# A helical minibinder against an Arthrobacter HocA family protein

The target is an Immunity 26/phosphotriesterase HocA family protein from Arthrobacter, possibly a single domain of it. The site is built largely from loops, with neighbouring strands and helices, and mixes aromatic side chains with charged groups and exposed backbone.

Target sequence: MGNRQRAATPRDGDIFTIPLGDGRVSVGQVISSFHSAYYIVVRDFAVRVDELPLRLPEALGAEPVLAGLTFDALIGHGHWKVVDNGPVDGKKYLPAYKTGTAEMGNCMIEDFKGEVWRPATAVEAEIIPFRENTAPIRFEKAMKAHMGLEPWDDSYERIRVGDVVTSADIFGW

Starting minibinder, 77 residues: MLEEIKQVLDLFKKEDDEDKKSQYKYNVIGLVKRNVLEMNKKEKIELIKELAKEFKDEEGEVKEIVNELIDIVKERL

Predicted complex (target, then binder):
Amino acid sequence: MGNRQRAATPRDGDIFTIPLGDGRVSVGQVISSFHSAYYIVVRDFAVRVDELPLRLPEALGAEPVLAGLTFDALIGHGHWKVVDNGPVDGKKYLPAYKTGTAEMGNCMIEDFKGEVWRPATAVEAEIIPFRENTAPIRFEKAMKAHMGLEPWDDSYERIRVGDVVTSADIFGW
Amino acid sequence: MLEEIKQVLDLFKKEDDEDKKSQYKYNVIGLVKRNVLEMNKKEKIELIKELAKEFKDEEGEVKEIVNELIDIVKERL
């Protein structure tokens, strides 16, 4: 049977570790994907790597602290290790996105998968972001900073969990 | 639609910020996904040919994006 480990492609629901560099890990989960990108949520939790198997349910119950769209890199290399797979709540997490270009005056909003769209209202055009990747290493550095191991950088604010206009809210998923 | 794809890919090429470049990548992917729903089979085949011809000399990231656009159209033939 095929060896999924060698595919290196993240799957929906994959639960992975983020090493903090001090013997601890944080935990993230792949919520969904859009072409070559995937949306992850990282929890406000840190635990020694050898204790994680016993404490994984506790990690998954912690509040989200980082979230965003990223690309395949660190999971494929095993630096972020997939340790489990579990259900995802796309309605809770997945954003709606703006698309089009301001230069062309054709801004639309679309659901996370880009399967439903409509013109943006003026308010929506202001508050709904364009899709933008954040490199996986920035999540790791932001998590280290969140845990007090490194200084916080302004570039981490884009992936900090905040008020998200979701696909479910806009399109009635 | 080829002209709009060219315009967005030109913006992609000119952008120095790697995060901002991804916005243009997803813009052009979305553009093709939406428009292909309105196209018949002949139009889809013609778009594939036009993309292959117009961008035949492209390399790197732009080539990868164009290949992805071609795949999107092929999946919906």

The binder's helix 2 lies across the site, reaching from target E132 and N133, past F34 and H35, to E110 and W117. Helices 1 and 4 supply flanking contacts. Every structure and binding outcome here is a computer prediction, with nothing measured. Each step applies one or two swaps to the baseline, the best design so far.

## The H35 loop and the M104 flank

Step 1 changes the binder by I29V/E68K. Its I29, in helix 2, rests against target F34 and H35, and its E68, in helix 4, touches and hydrogen-bonds to H35. What follows for predicted binding is severe impairment, with no reliable placement on the target. A smaller hydrophobe and a reversed charge could each loosen the hold on this loop.

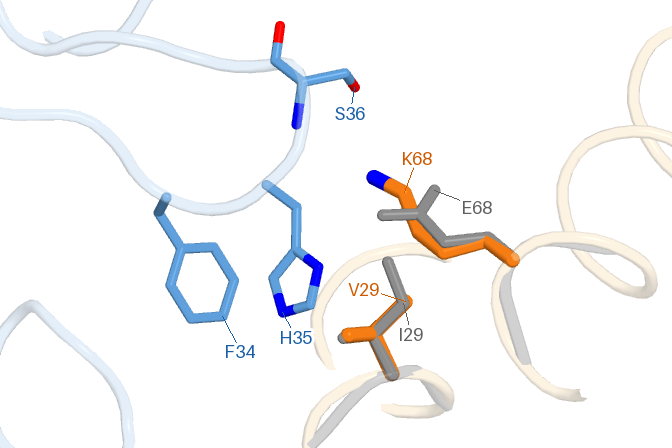
I29V/E68K is overlaid on the earlier pose near target F34, H35 and S36, with old side chains gray, new ones orange and target residues blue. The close-ups each come from a single predicted structure, whose polar contacts are dashed; only those that persist from model to model count as bonds in the text.

Step 2 makes Q7E in helix 1, where the glutamine lies against target M104. What this variant does to modelled binding is reduce it sharply, and no dependable pose emerges. The shape hardly changes, so the likely cost is a negative charge beside methionine and near target E103.

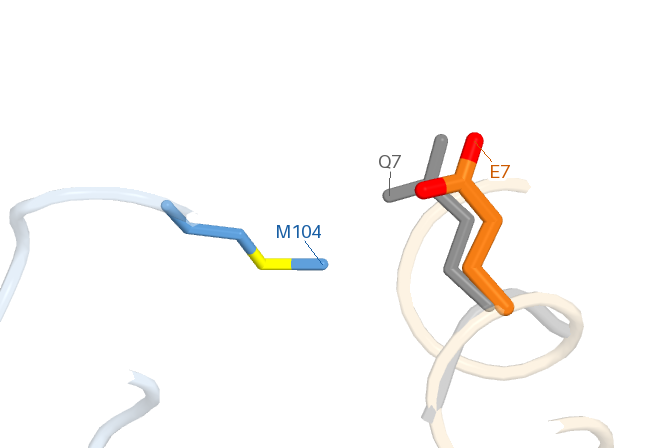
Q7E is overlaid on the earlier pose beside target M104.

Step 3 tries K33Q in helix 2. The lysine leans on target H35 and hydrogen-bonds to it and to the K113 backbone. For predicted binding, the swap is about neutral. Glutamine keeps those hydrogen bonds and reaches the target's G114 backbone but gives up the packing on H35, apparently an even trade. The starting design remains the baseline.

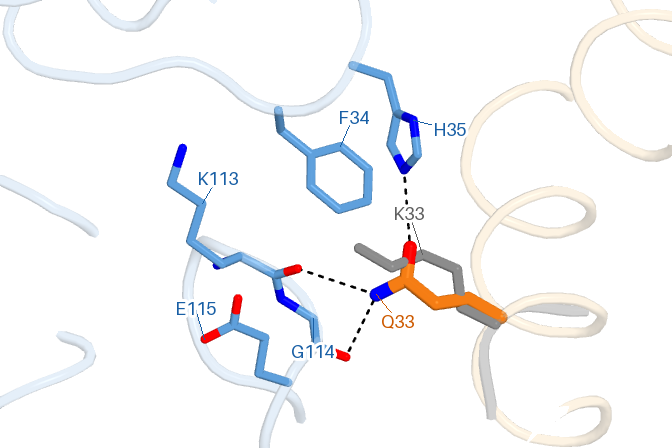
K33Q is shown with target H35, K113 and G114.

## The two ends of helix 2

Step 4 introduces D19Y near the start of helix 2. The aspartate forms a salt bridge with target R138 but also presses against the like-charged E132. What follows for computed binding is enhancement, and D19Y joins the baseline.

The tyrosine lies along target E132, N133, T134 and R158. Binder S22 and Y26 now touch target E132, and binder N27 hydrogen-bonds to target T99, while binder K25 loses its bond to target S36. Relief of repulsion and broader packing probably outweigh the lost salt bridge.

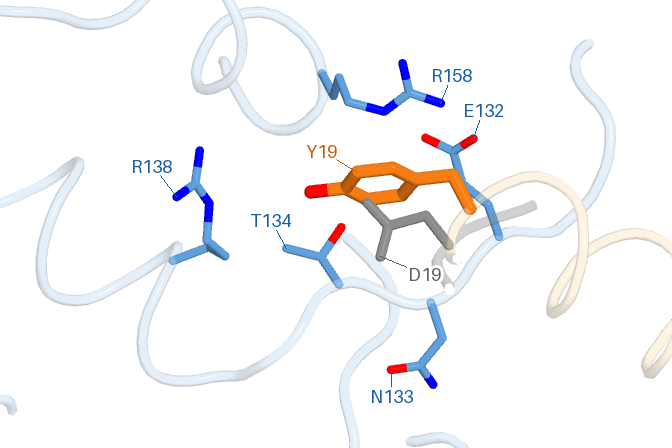
D19Y is shown among target E132, N133, T134, R138 and R158.

Step 5 applies K33Q to this baseline, in which the lysine bonds only to the target's K113 backbone. The variant reduces predicted binding and is set aside. Glutamine again bonds to target H35 and the K113 and G114 backbone, and binder E68 gains bonds to target S36. However, binder E4, Y26 and N27 lose their respective contacts with target M104, E132 and T99. A local gain may thus come at the price of poorer seating elsewhere.

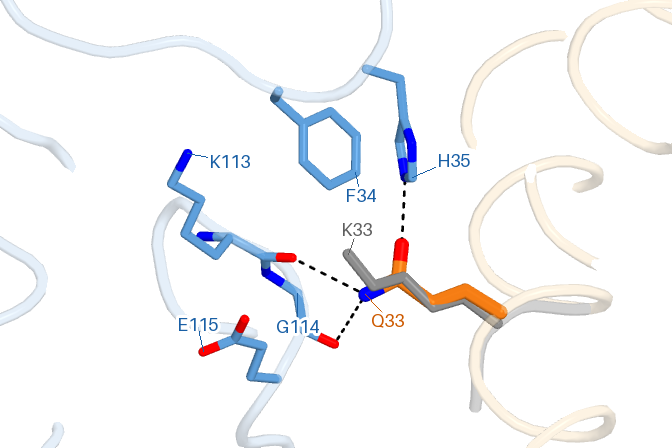
K33Q is shown beside target F34, H35, K113, G114 and E115.

Step 6 combines E4Y/R34V. Binder E4, in helix 1, touches target M104, while binder R34, late in helix 2, pairs with target E110 and lies against W117. For modelled binding, the pair is strongly detrimental, leaving no trustworthy pose. Loss of the salt bridge is a plausible cause, although the bulky tyrosine may contribute.

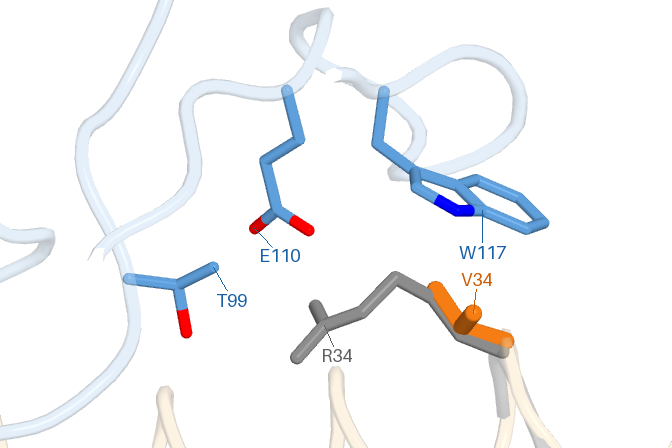
R34V is overlaid on the earlier pose near target T99, E110 and W117.

## The middle of helix 2 and its neighbours

Step 7 alters the binder by Q23R/G30S. Its Q23 sits against target F130 and E132 and hydrogen-bonds to the latter, whereas its G30 has no lasting target contact. The predicted consequence is a large impairment, with no settled binding mode. Both swaps add bulk to helix 2, but this step cannot separate their effects.

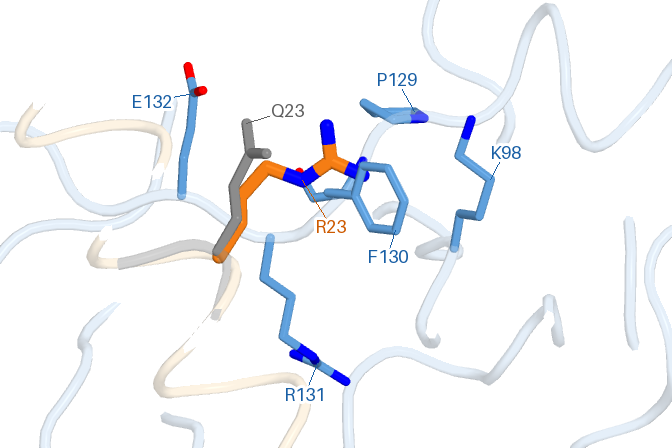
Q23R is overlaid on the earlier pose near target K98, F130, R131 and E132.

Step 8 makes I29F/E68D, replacing the isoleucine that meets target F34 and H35 and the glutamate that bonds to H35. What the variant does to expected binding is lower it greatly, and its placement is uncertain. The ring may crowd the loop, or the shorter acid may fail to reach it. As in step 1, either position could be responsible.

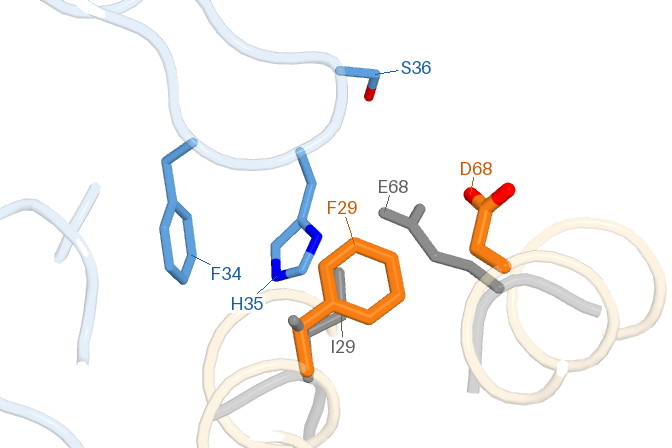
I29F/E68D is shown with target F34, H35 and S36.

Step 9 tests G30S alone, at the glycine with no steady partner. For predicted binding, the swap is highly detrimental, and no reliable complex forms in the model. The contacts do not explain why, though this baseline may leave little room for a side chain there.

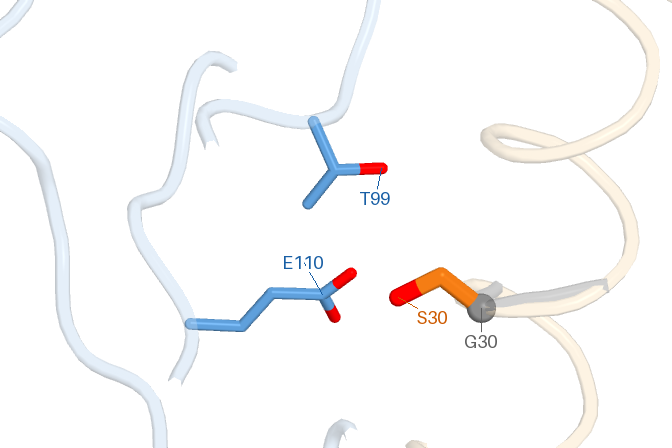
G30S is overlaid on the earlier pose near target T99 and E110.

Step 10 brings in Y19W/Y26N. Binder Y19 covers target E132, N133, T134 and R158. Binder Y26 nestles among target F34, A37, R131, E132 and N133, hydrogen-bonding to the last. What follows is a steep fall in computed binding, without a credible pose. Asparagine probably cannot fill the space left by the central ring, but tryptophan could also fit poorly.

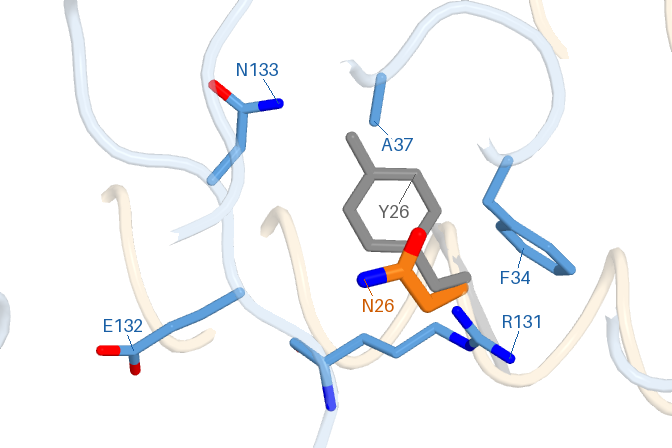
Y26N is overlaid on the earlier pose among target F34, A37, R131, E132 and N133.

Step 11 isolates Q23R, replacing the glutamine that contacts target F130 and E132. Relative to the baseline, the variant greatly reduces predicted binding and cannot be placed with confidence. Although arginine might seem a natural partner for target E132, its length, or its charge near target K98 and R131, may not suit this spot.

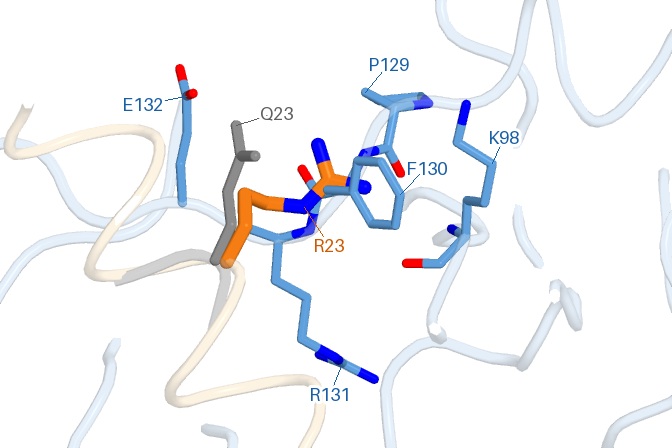
Q23R is overlaid on the earlier pose beside target K98 and P129 through E132.

Step 12 makes S22E/I72Q. Binder S22 tucks against target E132 and N133 and bonds to the N133 backbone, and binder I72, in helix 4, rests on target H35. For modelled binding, the combination is severely detrimental and yields no dependable pose. An acid beside target E132 may restore the kind of repulsion that D19Y removed, while glutamine offers H35 a less hydrophobic surface.

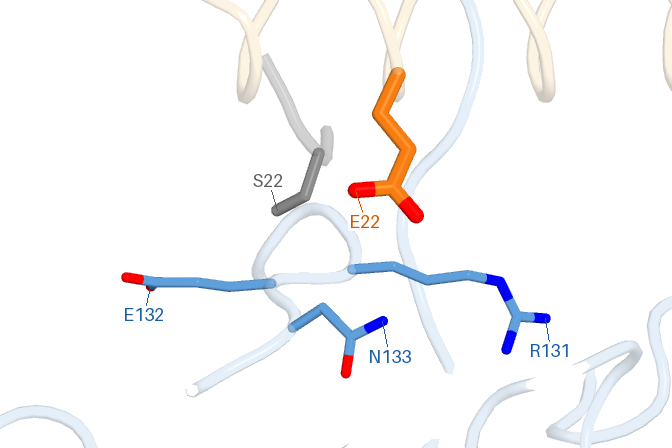
S22E is shown with target R131, E132 and N133.

## The F34 pocket and the E110 strand

Step 13 changes the binder by Y26F/K33Q. The tyrosine occupies the pocket between target F34, A37 and the R131 to N133 loop, bonding to N133, and the lysine bonds to the target's K113 backbone. What follows for predicted binding is enhancement, and both swaps are carried forward.

Phenylalanine keeps the packing and also reaches target L69, though the hydrogen bond to N133 goes, as does that from binder N27 to target T99. Binder Q33 bonds to target H35 and the K113 and G114 backbone. The partly hydrophobic pocket may prefer a ring without a hydroxyl. K33Q alone lowered predicted binding on this same baseline, which points to Y26F, acting either by itself or together with the glutamine.

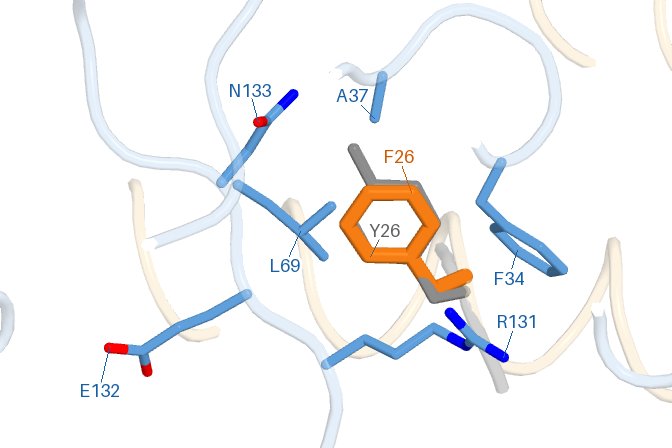
Y26F is shown among target F34, A37, L69, R131, E132 and N133.

Step 14 tries F26Q/L37N, replacing that pocket ring and the helix 2 leucine that lies on target W117. What this variant does to computed binding is cut it drastically, leaving no reliable pose. Both swaps exchange hydrophobic surface for a polar amide, so lost packing at either place is the likely cause.

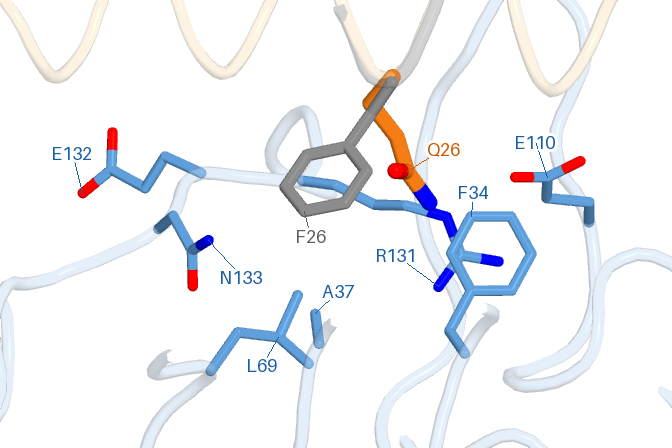
F26Q is overlaid on the earlier pose near target F34, A37, L69 and R131 through N133.

Step 15 makes G30S/N35G in helix 2, where neither original residue holds a steady target contact. For predicted binding, the pair is beneficial, and it enters the baseline.

The serine hydrogen-bonds to target E110, binder G35 has no regular partner, and binder L11, in helix 1, now meets target T101 and E103. The contrast with step 9 suggests that serine's fit depends on its surroundings. N35G, the earlier Y26F/K33Q, or both may seat the helix so that the hydroxyl can be accommodated.

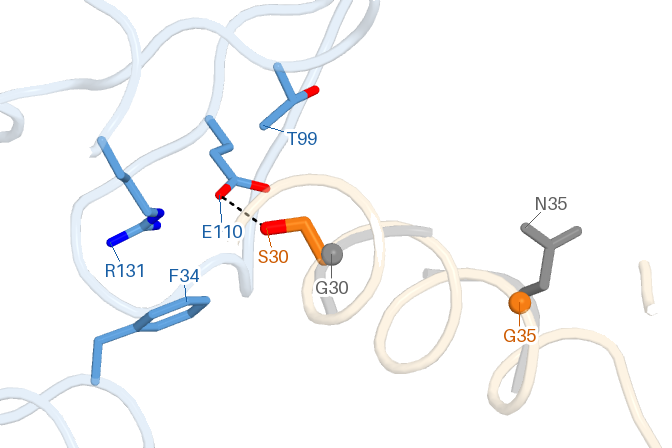
G30S/N35G is shown with target F34, T99, E110 and R131.

Step 16 introduces Q23R/N27M. Binder Q23 still contacts target F130 and E132, and binder N27 sits against target G100 and bonds to its backbone. What follows for modelled binding is a large impairment, so the baseline stands.

The arginine now forms a salt bridge with target E110, bonds to the G114 backbone and lies against G114 and W117, while the methionine meets target F34. Binder L11, S22 and R34 lose their respective contacts with target T101, E132 and T99. Such different partners suggest that the binder has shifted across the site, into an arrangement that the new salt bridge does not redeem.

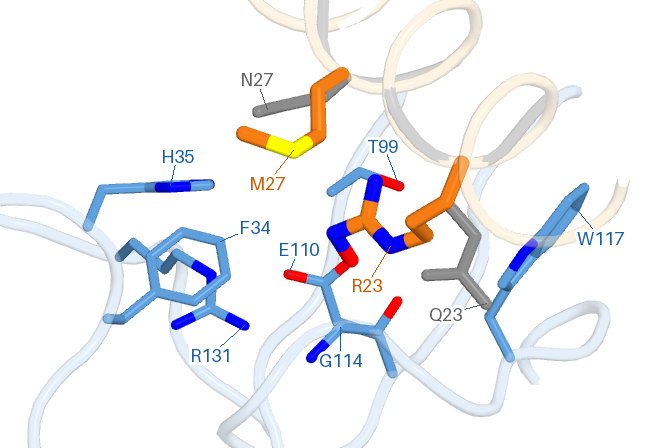
Q23R/N27M is shown near target F34, E110, G114 and W117, with the old binder overlaid on the new pose.

## The interface as a whole

The best design comes from step 15 and carries D19Y/Y26F/G30S/K33Q/N35G. Its predicted binding is far better than that of the start, and its interface is modelled with confidence.

Final sequence: MLEEIKQVLDLFKKEDDEYKKSQYKFNVISLVQRGVLEMNKKEKIELIKELAKEFKDEEGEVKEIVNELIDIVKERL

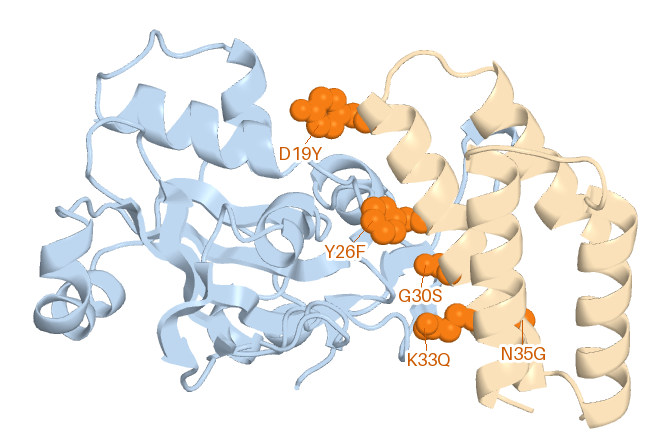
The final complex is shown with the target pale blue, the binder pale orange and side chains that differ from the start as orange spheres.

The predictions favor an interface carried by the binder's helix 2, with tyrosine at position 19 along the target's E132 loop and phenylalanine at 26 in the pocket by target F34 and L69. Around these rings they favor neutral hydrogen-bonding groups: binder S22, Q23 and N27 facing target N133, E132 and G100, respectively. Serine at 30 and glutamine at 33 are favored only in combination with other swaps, the serine arriving with glycine at 35.

The favored design also keeps binder R34 paired with target E110, aliphatic side chains at 29 and 72 against target H35, and leucine at 37 on target W117. Binder E68 bonds to the target's H35 and S36 loop. Support for these residues, as for binder S22 and N27, comes only from paired swaps.

The predictions disfavor arginine at binder position 23 and glutamate at 7. Less directly, they argue against acids beside target E132 and polar amides in place of the ring at 26.